# Mutating a nanobody against an Enterococcus VRR-NUC domain-containing protein

The target was a VRR-NUC domain-containing protein from Enterococcus.

Target sequence: MILEKDVESYFKKQIEKKGAWCPKWESPGTRGVPDRLVFLPEGRITVVEMKRPKGGVVSKSQKKIAEKLRDLGHSVWHCYSKEEADWLINTFEEMGWLQ

Starting nanobody, numbered sequentially along the chain: QVQLVESGGGLVQAGGSLRLSCAASGFTGSIYGRHWYRQAPGKEREWVAAILDIGGNIHYADSVKGRFTISRDNAKNTVYLQMNSLKPEDTAVYYCNVDIKDYDGTFTKYWGQGTQVTVSS

The predicted pose of the binder on its target:
């Protein structure tokens, strides 16, 4: 069984190899913030919510925070597997956000 | 087999508009991303825009922001690129690209054959 923390650790390791910085987002007074802030080259910032591959769901508070972020023009990404992590990092590369 | 068919290219005067279409067929699995790229003669292929089905994210290259709009029609498995205020430097072959996640979780990129856009001054 692959746990959410295994996907999260994999994503952090892989994207930091590509020159990003991927710290945990902690917000004690606010429920539902995404798990990870992703600082990318050229001053770009995005956020990623990690979910376990099976049974992972987006809570009401996570949906509310994601909507707020999107209303302000920020992307909110969800990542359910190592394969999705690889796809997401490649997508960032294709869009010129990495390298 | 997966097929991507681009259409809508042509010759247009500077300041004009074109709408490109890319229809996808013959795939299994789920489309995770739809992209437009372009390649001018003697230049490297350049990413233009993406509409990403995961998270509903839309992104543009800086050179086209405010002029181009990407959209999709999921019932027709079609992605569109509305190109307004066209400039001669937009002249290129435009390619559709899709990312498909198969049932086994693997991702594959598929490319169309391209459609020529020529913007005259």
């Amino acid at each position: 069984m692959i746990l959410e923390k295994d996907v999260e650790s994999y994503f952090k390791k892989q994207i930091e190899k590509k020159g990003a910085w991927c710290p945990k987002w902690e917000s004690p007074g606010t429920r539902g913030v995404p798990d990870r802030l992703v600082f990318l080259p050229e001053g770009r910032i995005t956020v990623v919510e990690m979910k376990r591959p099976k049974g992972g769901v987006v809570s009401k508070s996570q949906k509310k925070i994601a909507e707020k972020l999107r209303d302000l023009g920020h992307s909110v990404w969800h990542c359910y597997s190592k394969e999705e992590a690889d796809w997401l990092i490649n997508t960032f590369e294709e869009m010129g956000w990495l390298q | 087999q997966v097929q991507l068919v681009e259409s809508g290219g042509g010759l247009v005067q500077a300041g004009g508009s074109l709408r490109l279409s890319c229809a996808a067929s013959g795939f299994t699995g789920s489309i995770y991303g739809r992209h437009w790229y372009r390649q001018a003669p003697g230049k490297e292929r350049e990413w233009v825009a993406a509409i990403l089905d995961i998270g509903g994210n839309i992104h543009y290259a800086d050179s086209v922001k405010g002029r181009f709009t990407i959209s999709r029609d999921n019932a027709k498995n079609t992605v569109y690129l509305q190109m307004n205020s066209l400039k001669p430097e937009d002249t290129a072959v435009y390619y559709c690209n899709v990312d498909i996640k198969d049932y086994d979780g693997t991702f594959t990129k598929y490319w169309g054959q391209g459609t020529q856009v020529t913007v005259s001054s």

All structures and mutational effects described here were computed, and none was measured in an experiment.

## Round 1: G55W

G55, in the nanobody's CDR2, only grazed target R70. Replacing it with tryptophan improved the modelled interface.

W55 lay against target R70 and H78 and formed a hydrogen bond to H78. Glycine has no side chain to offer, so the indole probably helped by covering surface that had gone unused. This variant became the template, the best design so far and the basis for further mutations.

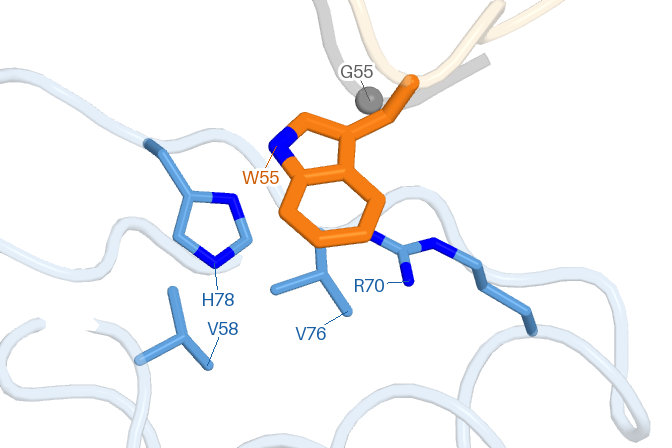
G55W near target V58, R70, V76 and H78, with the old side chain in gray, the new one in orange and target residues in blue. Here and below, any dashes link polar atoms that lie close in one sampled model; the text goes by what most predictions agree on, which may be fewer bonds.

## Round 2: D53R/W55H/G105L

In CDR2, D53 rested against target W87, and W55 held its new contacts with target R70 and H78. G105 in CDR3 brushed target E83. Together, the mutations were strongly disfavored by the calculation.

No reliable binding pose emerged, so there were no new contacts to inspect. A charge reversal, a smaller ring and added bulk in place of a glycine could each have been disruptive, but their effects could not be separated. The template kept W55.

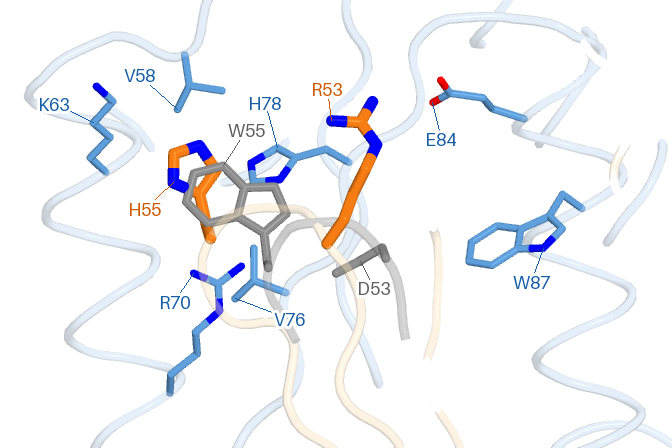
W55H and D53R, with target residues including R70, H78, E84 and W87.

## Round 3: D99F

D99 in CDR3 sat against target W87 and was hydrogen-bonded to it. With phenylalanine there, predicted binding was much weaker.

F99 still touched W87, but the hydrogen bond was gone. An aromatic ring can look like a natural partner for tryptophan, yet the indole also has an NH that a carboxylate can accept a bond from. Losing that pairing, perhaps with some crowding from the larger ring, was the likely cost. D99 stayed.

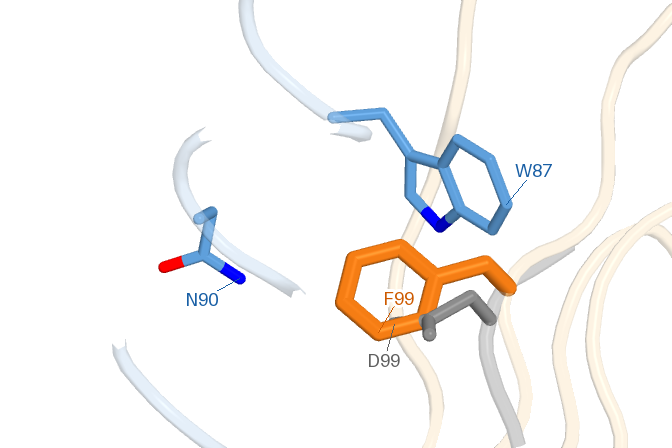
D99F beside target W87 and N90.

## Round 4: K101S/F107Y

Both positions belong to CDR3. K101 formed a salt bridge with target E84, while F107 lay across target E83, E84 and W87. The predicted effect of the pair was strongly negative, and it was dropped.

The variant could not be placed on the target with confidence. Serine is too short and lacks the charge to replace the lysine's salt bridge, and tyrosine adds a hydroxyl that needs room and a partner. Either or both may have been responsible.

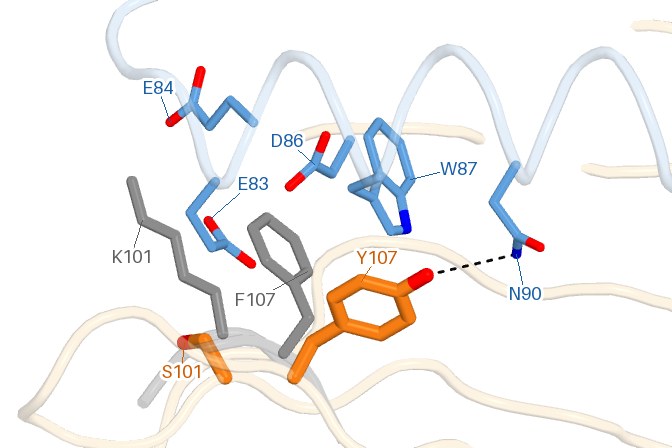
F107Y and K101S, with target E83, E84, D86, W87 and N90.

## Round 5: W55G/Y103D

This round returned W55, the partner of target R70 and H78, to glycine. It also changed Y103, a CDR3 residue with no lasting contact with the target. The modelled interface deteriorated sharply, leaving the template unchanged.

G55 again only skimmed R70, and D103 found no partner. Other CDR2 contacts disappeared too: L52 with target M95, D53 with target W87, and N57 with target S75. A side chain at 55 may therefore help seat the whole loop, although a contribution from Y103D could not be excluded.

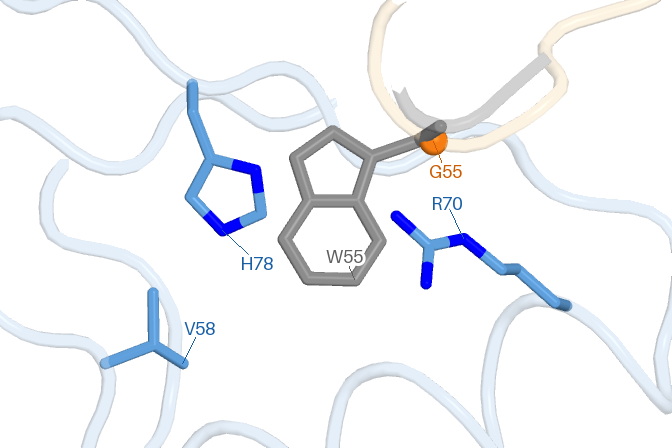
W55G near target V58, R70 and H78.

## Round 6: R34M/W55L

R34 in CDR1 did not consistently touch the target, whereas W55 contacted target R70 and H78. Predicted binding was about the same after these mutations.

M34 also stayed out of contact. L55 kept the packing against H78 but lost the hydrogen bond and the R70 contact, while nanobody N57 gained a hydrogen bond to target S75. This suggested that a smaller hydrophobic side chain could do much of the tryptophan's job. With no clear gain, neither mutation was adopted.

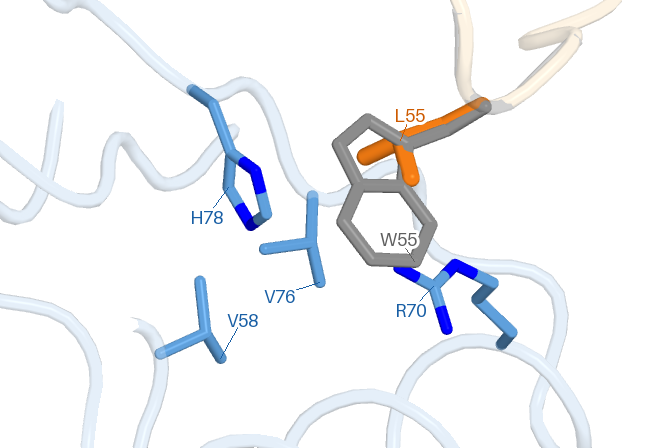
W55L with target V58, R70, V76 and H78.

## Round 7: W47Y/F107M/K109R

Framework residue W47 lay against target E94 and M95. In CDR3, F107 covered target E83, E84 and W87, and K109 made a salt bridge with target E94. Changing all three was predicted to impair binding severely.

The calculation found no trustworthy pose, and the variant was discarded. Each substitution looked fairly conservative, but each altered a residue already engaged with the target. Smaller losses may have added up, or one mutation may have dominated.

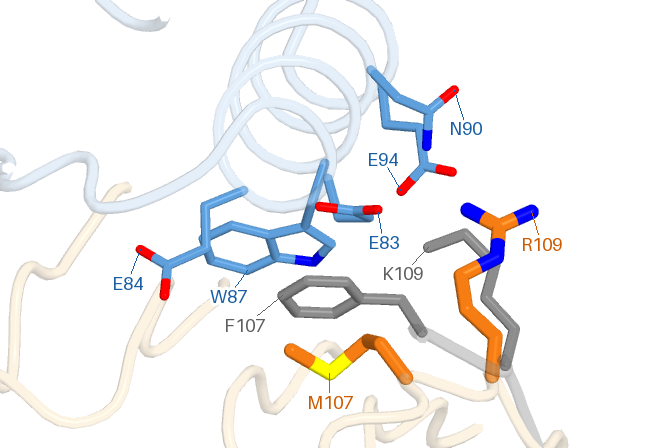
F107M and K109R laid onto the template's pose, with target E83, E84, W87, N90 and E94.

## Round 8: S30T/Y32W/I54P

Of these positions, only Y32 in CDR1 was steadily at the interface, lying against target E84 and W87 with a hydrogen bond to E84. S30 in CDR1 and I54 in CDR2 had no regular partners. The calculation favored the combination, and all three mutations entered the template.

W32 kept both packing contacts without the hydrogen bond. T30 and P54 showed no persistent contact, and nanobody W55 lost touch with target R70. The contacts alone did not explain the gain. The broader ring at 32 may have fitted better, or proline may have stiffened CDR2 in a useful shape, but neither was tested separately.

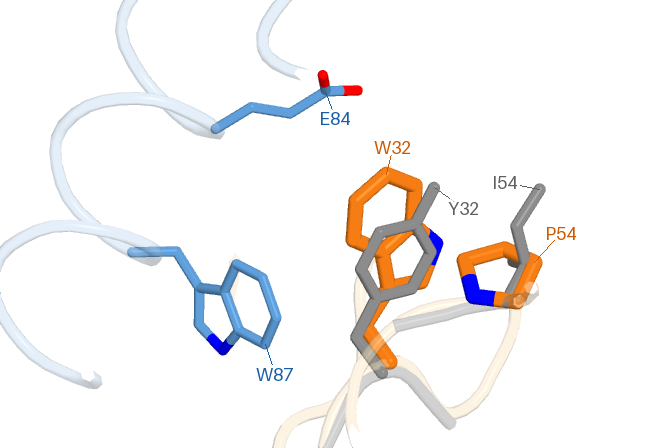
Y32W and I54P, with target E84 and W87.

## Round 9: W55L/D104R

By now W55 contacted only target H78, through packing and a hydrogen bond. D104 in CDR3 made no sustained contact. The mutations gave stronger predicted binding, and both were carried forward.

L55 gave up the hydrogen bond but settled against V76, W77 and H78 on the target's strand. R104 remained without a partner. Leucine may have suited the loop better once P54 was beside it, which would fit the lack of change in round 6. Alternatively, the charge reversal at 104 may have helped at a distance, since this face of the target carries several glutamates.

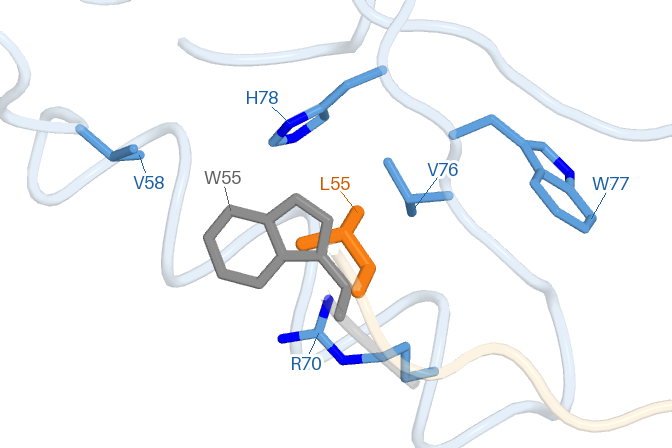
W55L with target V58, R70, V76, W77 and H78.

## Round 10: K109R

The salt bridge between K109 and target E94 was the lysine's only steady contact. Arginine left the modelled interface essentially as good as before, so the template retained K109.

R109 preserved the salt bridge, added packing against E94 and hydrogen-bonded to target N90. Those additions brought no clear benefit, suggesting that the positive charge mattered more than which side chain carried it. K109R thus seemed unlikely to have caused the round 7 result by itself.

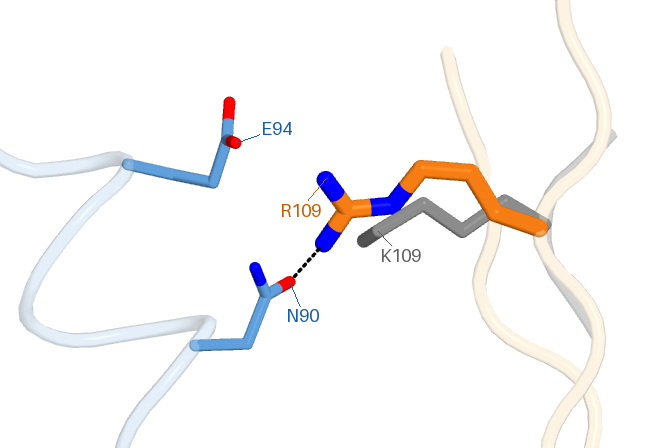
K109R beside target N90 and E94.

## Round 11: K101E

This mutation reversed the charge of K101, the salt-bridge partner of target E84. Predicted binding became far weaker, and the lysine was kept.

No dependable pose was obtained. The likely reason was that an attraction had become a repulsion, with a carboxylate now facing E84 and its neighbor E83. As a single mutation, this gave the clearest evidence that the charge at 101 mattered.

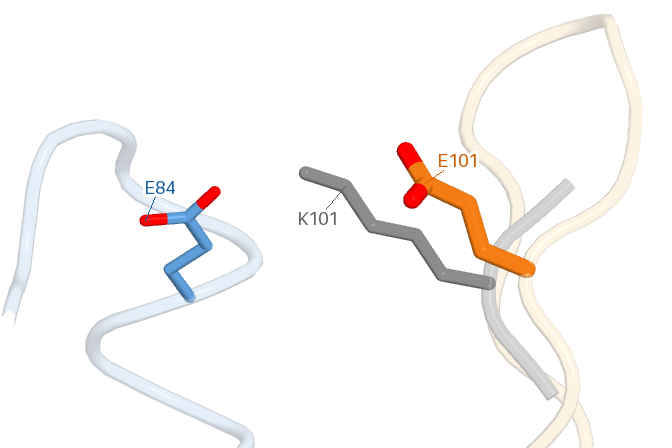
K101E laid onto the template's pose, next to target E84.

## Round 12: L52I

L52 in CDR2 nestled among target W77, W87, T91 and M95, a largely hydrophobic patch spanning strand and helix. The predicted effect of isoleucine was neutral.

I52 retained W77, W87 and T91 but no longer reached M95. The patch apparently tolerated different branching as long as the side chain stayed nonpolar and of the same size. L52 remained in the template.

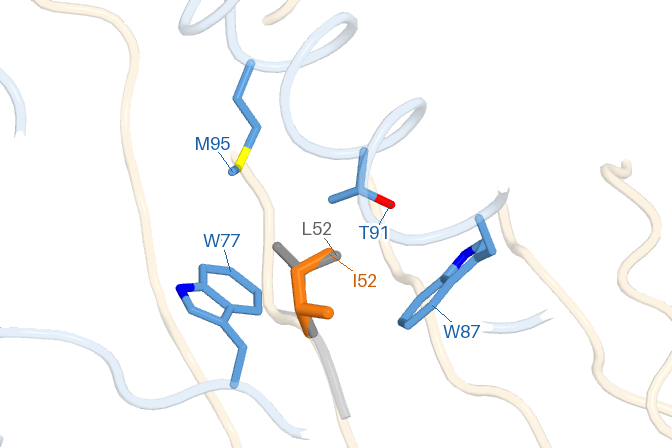
L52I among target W77, W87, T91 and M95.

## Round 13: R34M/Y103D/T108N

R34 in CDR1 and Y103 and T108 in CDR3 all lacked stable contacts with the target. The calculation neither favored nor disfavored their replacement, and the template stood.

The new side chains did not engage the target either, which probably explained the indifference. Because Y103D was tolerated here, W55G became the likelier cause of the loss in round 5, although the surrounding sequence had since changed.

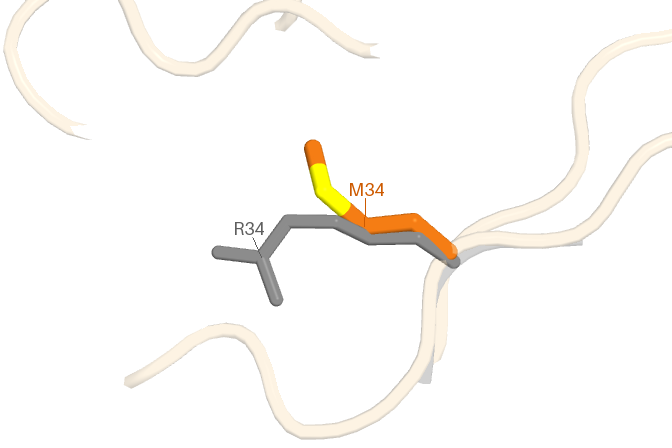
R34M, with no target residue near enough to be drawn.

## Round 14: W47Y

Here framework W47, which rested on target E94 and M95, was mutated alone. The modelled interface deteriorated, so the tryptophan stayed.

Y47 touched the same residues, and the differences appeared elsewhere. Nanobody W32 gained contact with target H78, but L52 lost target M95, L55 lost target H78, and H59 lost its hydrogen bond to target S75. The smaller ring probably let the nanobody sit slightly differently, at the expense of CDR2. This mutation may also have contributed to the round 7 result.

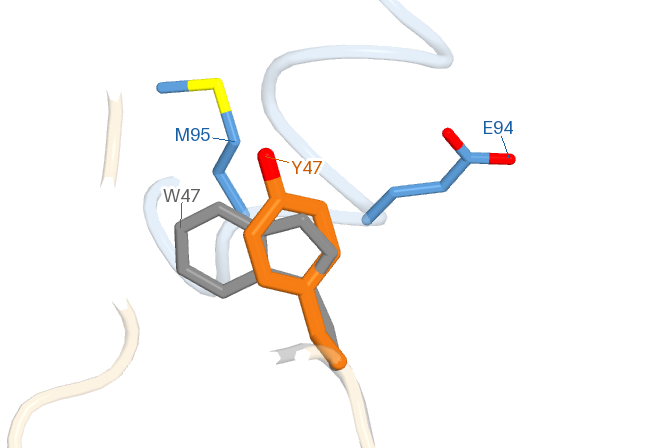
W47Y beside target E94 and M95.

## Round 15: P54S/K109P

In the current template, P54 leaned against target H78 and K109 paired with target E94. The double mutation was predicted to impair binding and was not kept.

Neither S54 nor P109 held on to the target. Nanobody L55 also lost target V76, and new contacts from D53 to target W77 and W87 did not compensate. A more flexible CDR2, the missing salt bridge and a proline distorting the end of CDR3 were all plausible causes.

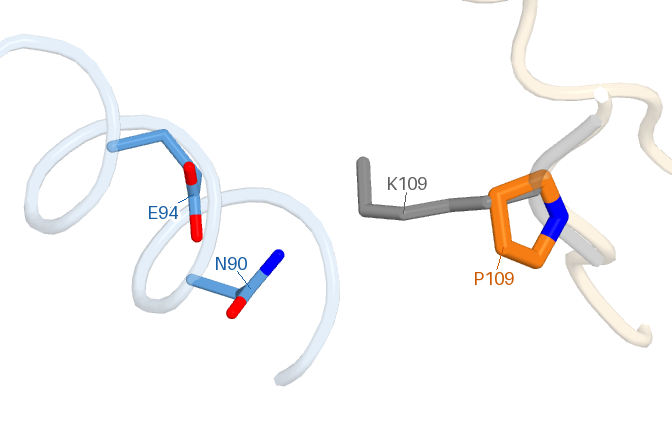
K109P with target N90 and E94.

## Round 16: D53N/K101N

D53 now had only a marginal contact with target W87, while K101 still formed its salt bridge to target E84. With asparagine at both positions, the predicted effect was negative, and the template was retained.

N53 stayed just as marginal, and N101 no longer reached the target. The lost salt bridge was the more likely cause, though it was not isolated. The penalty was milder than for K101E, as might be expected from removing a charge instead of reversing it.

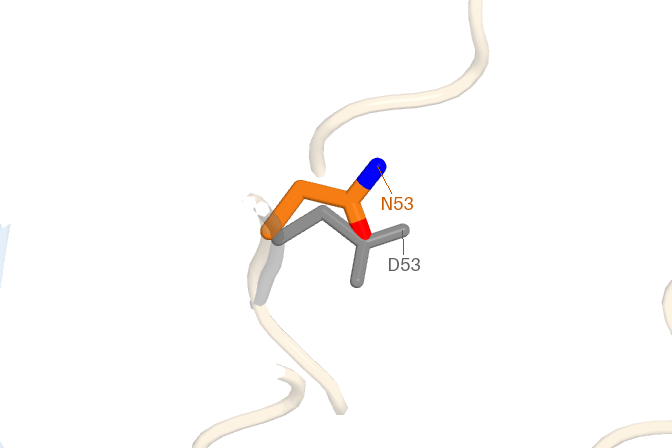
D53N, with no target residue lying close enough to appear.

## Round 17: L52R

Arginine replaced L52 in its patch of target W77, W87, T91 and M95. The calculation heavily disfavored the change, and it was rejected.

The model did not settle on a credible complex. Given that isoleucine had been tolerated, the problem was probably the burial of a long, charged side chain among mostly nonpolar neighbors.

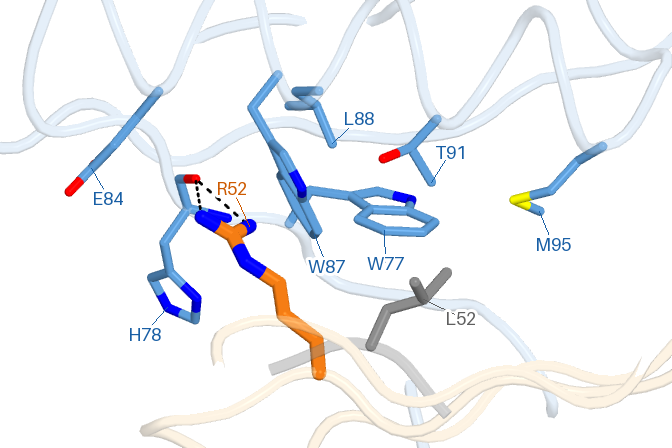
L52R surrounded by target residues including W77, W87, L88, T91 and M95.

## Round 18: W47R/L52V

W47 covered target E94 and M95, next to where L52 met target W77, W87, T91 and M95. Predicted binding was much weaker with these mutations, and neither was adopted.

R47 touched E94 and hydrogen-bonded to its backbone but lost M95, while the shorter V52 lost W87. Nanobody D53 gained contact with W77 and W87. However, the hydrogen bonds from nanobody Y37 to target E94 and from D99 to target W87 vanished, as did the contact between L55 and target V76. Thinning the hydrophobic center of the interface probably disturbed the polar contacts around it, though the blame could not be divided between the mutations.

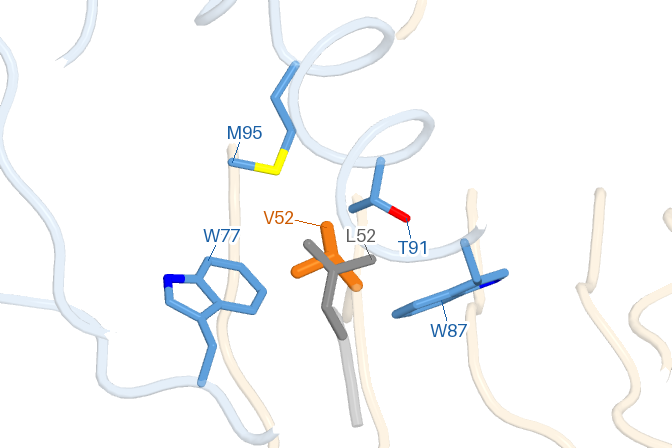
L52V with target W77, W87, T91 and M95.

## The resulting design and the target's preferences

The best design was the template from round 9, carrying S30T/Y32W/I54P/G55L/D104R relative to the start. Its interface was modelled with confidence, and its predicted binding was far stronger than that of the starting nanobody.

Final sequence: QVQLVESGGGLVQAGGSLRLSCAASGFTGTIWGRHWYRQAPGKEREWVAAILDPLGNIHYADSVKGRFTISRDNAKNTVYLQMNSLKPEDTAVYYCNVDIKDYRGTFTKYWGQGTQVTVSS

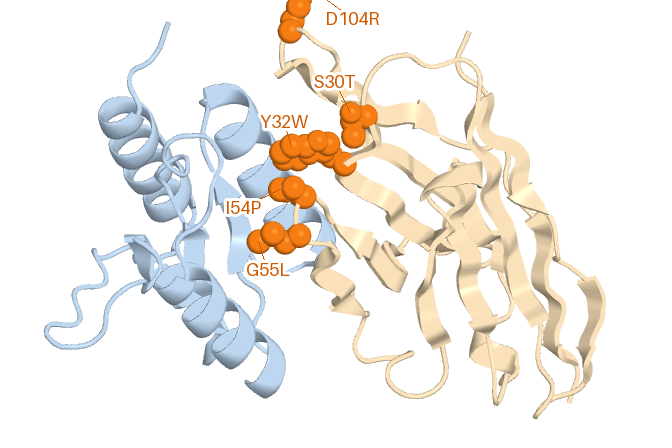
The whole final complex, with the target in pale blue, the nanobody in pale orange and the side chains that differ from the start as orange spheres.

The predictions favored a hydrophobic center against target W77, W87, T91 and M95. Nanobody position 52 suited leucine or isoleucine, and framework position 47 did best with tryptophan against target E94 and M95.

Along the target's strand, they favored a substantial hydrophobic side chain at 55, either tryptophan or leucine. In the best design, L55 covered V76, W77 and H78, with P54 also against H78. N57 hydrogen-bonded to the backbone of target V76, while H59 bonded to target S75 and touched W77, M95 and W97. Neither N57 nor H59 was varied.

On the target's helix, the preferred arrangement placed aromatic W32 and F107 against E84 and W87, with D99 hydrogen-bonded to W87. The glutamates were matched by positive charges: K101 for E84, and lysine or arginine at 109 for E94, which also took a hydrogen bond from the untested Y37. Nanobody positions 34, 103 and 108 appeared tolerant of change.

The calculations argued against arginine at 52, a smaller ring at 47, phenylalanine in place of D99 and a negative charge at 101. With less certainty, because other mutations came along, they also argued against glycine at 55, replacing F107, and removing the positive charge at 101 or 109.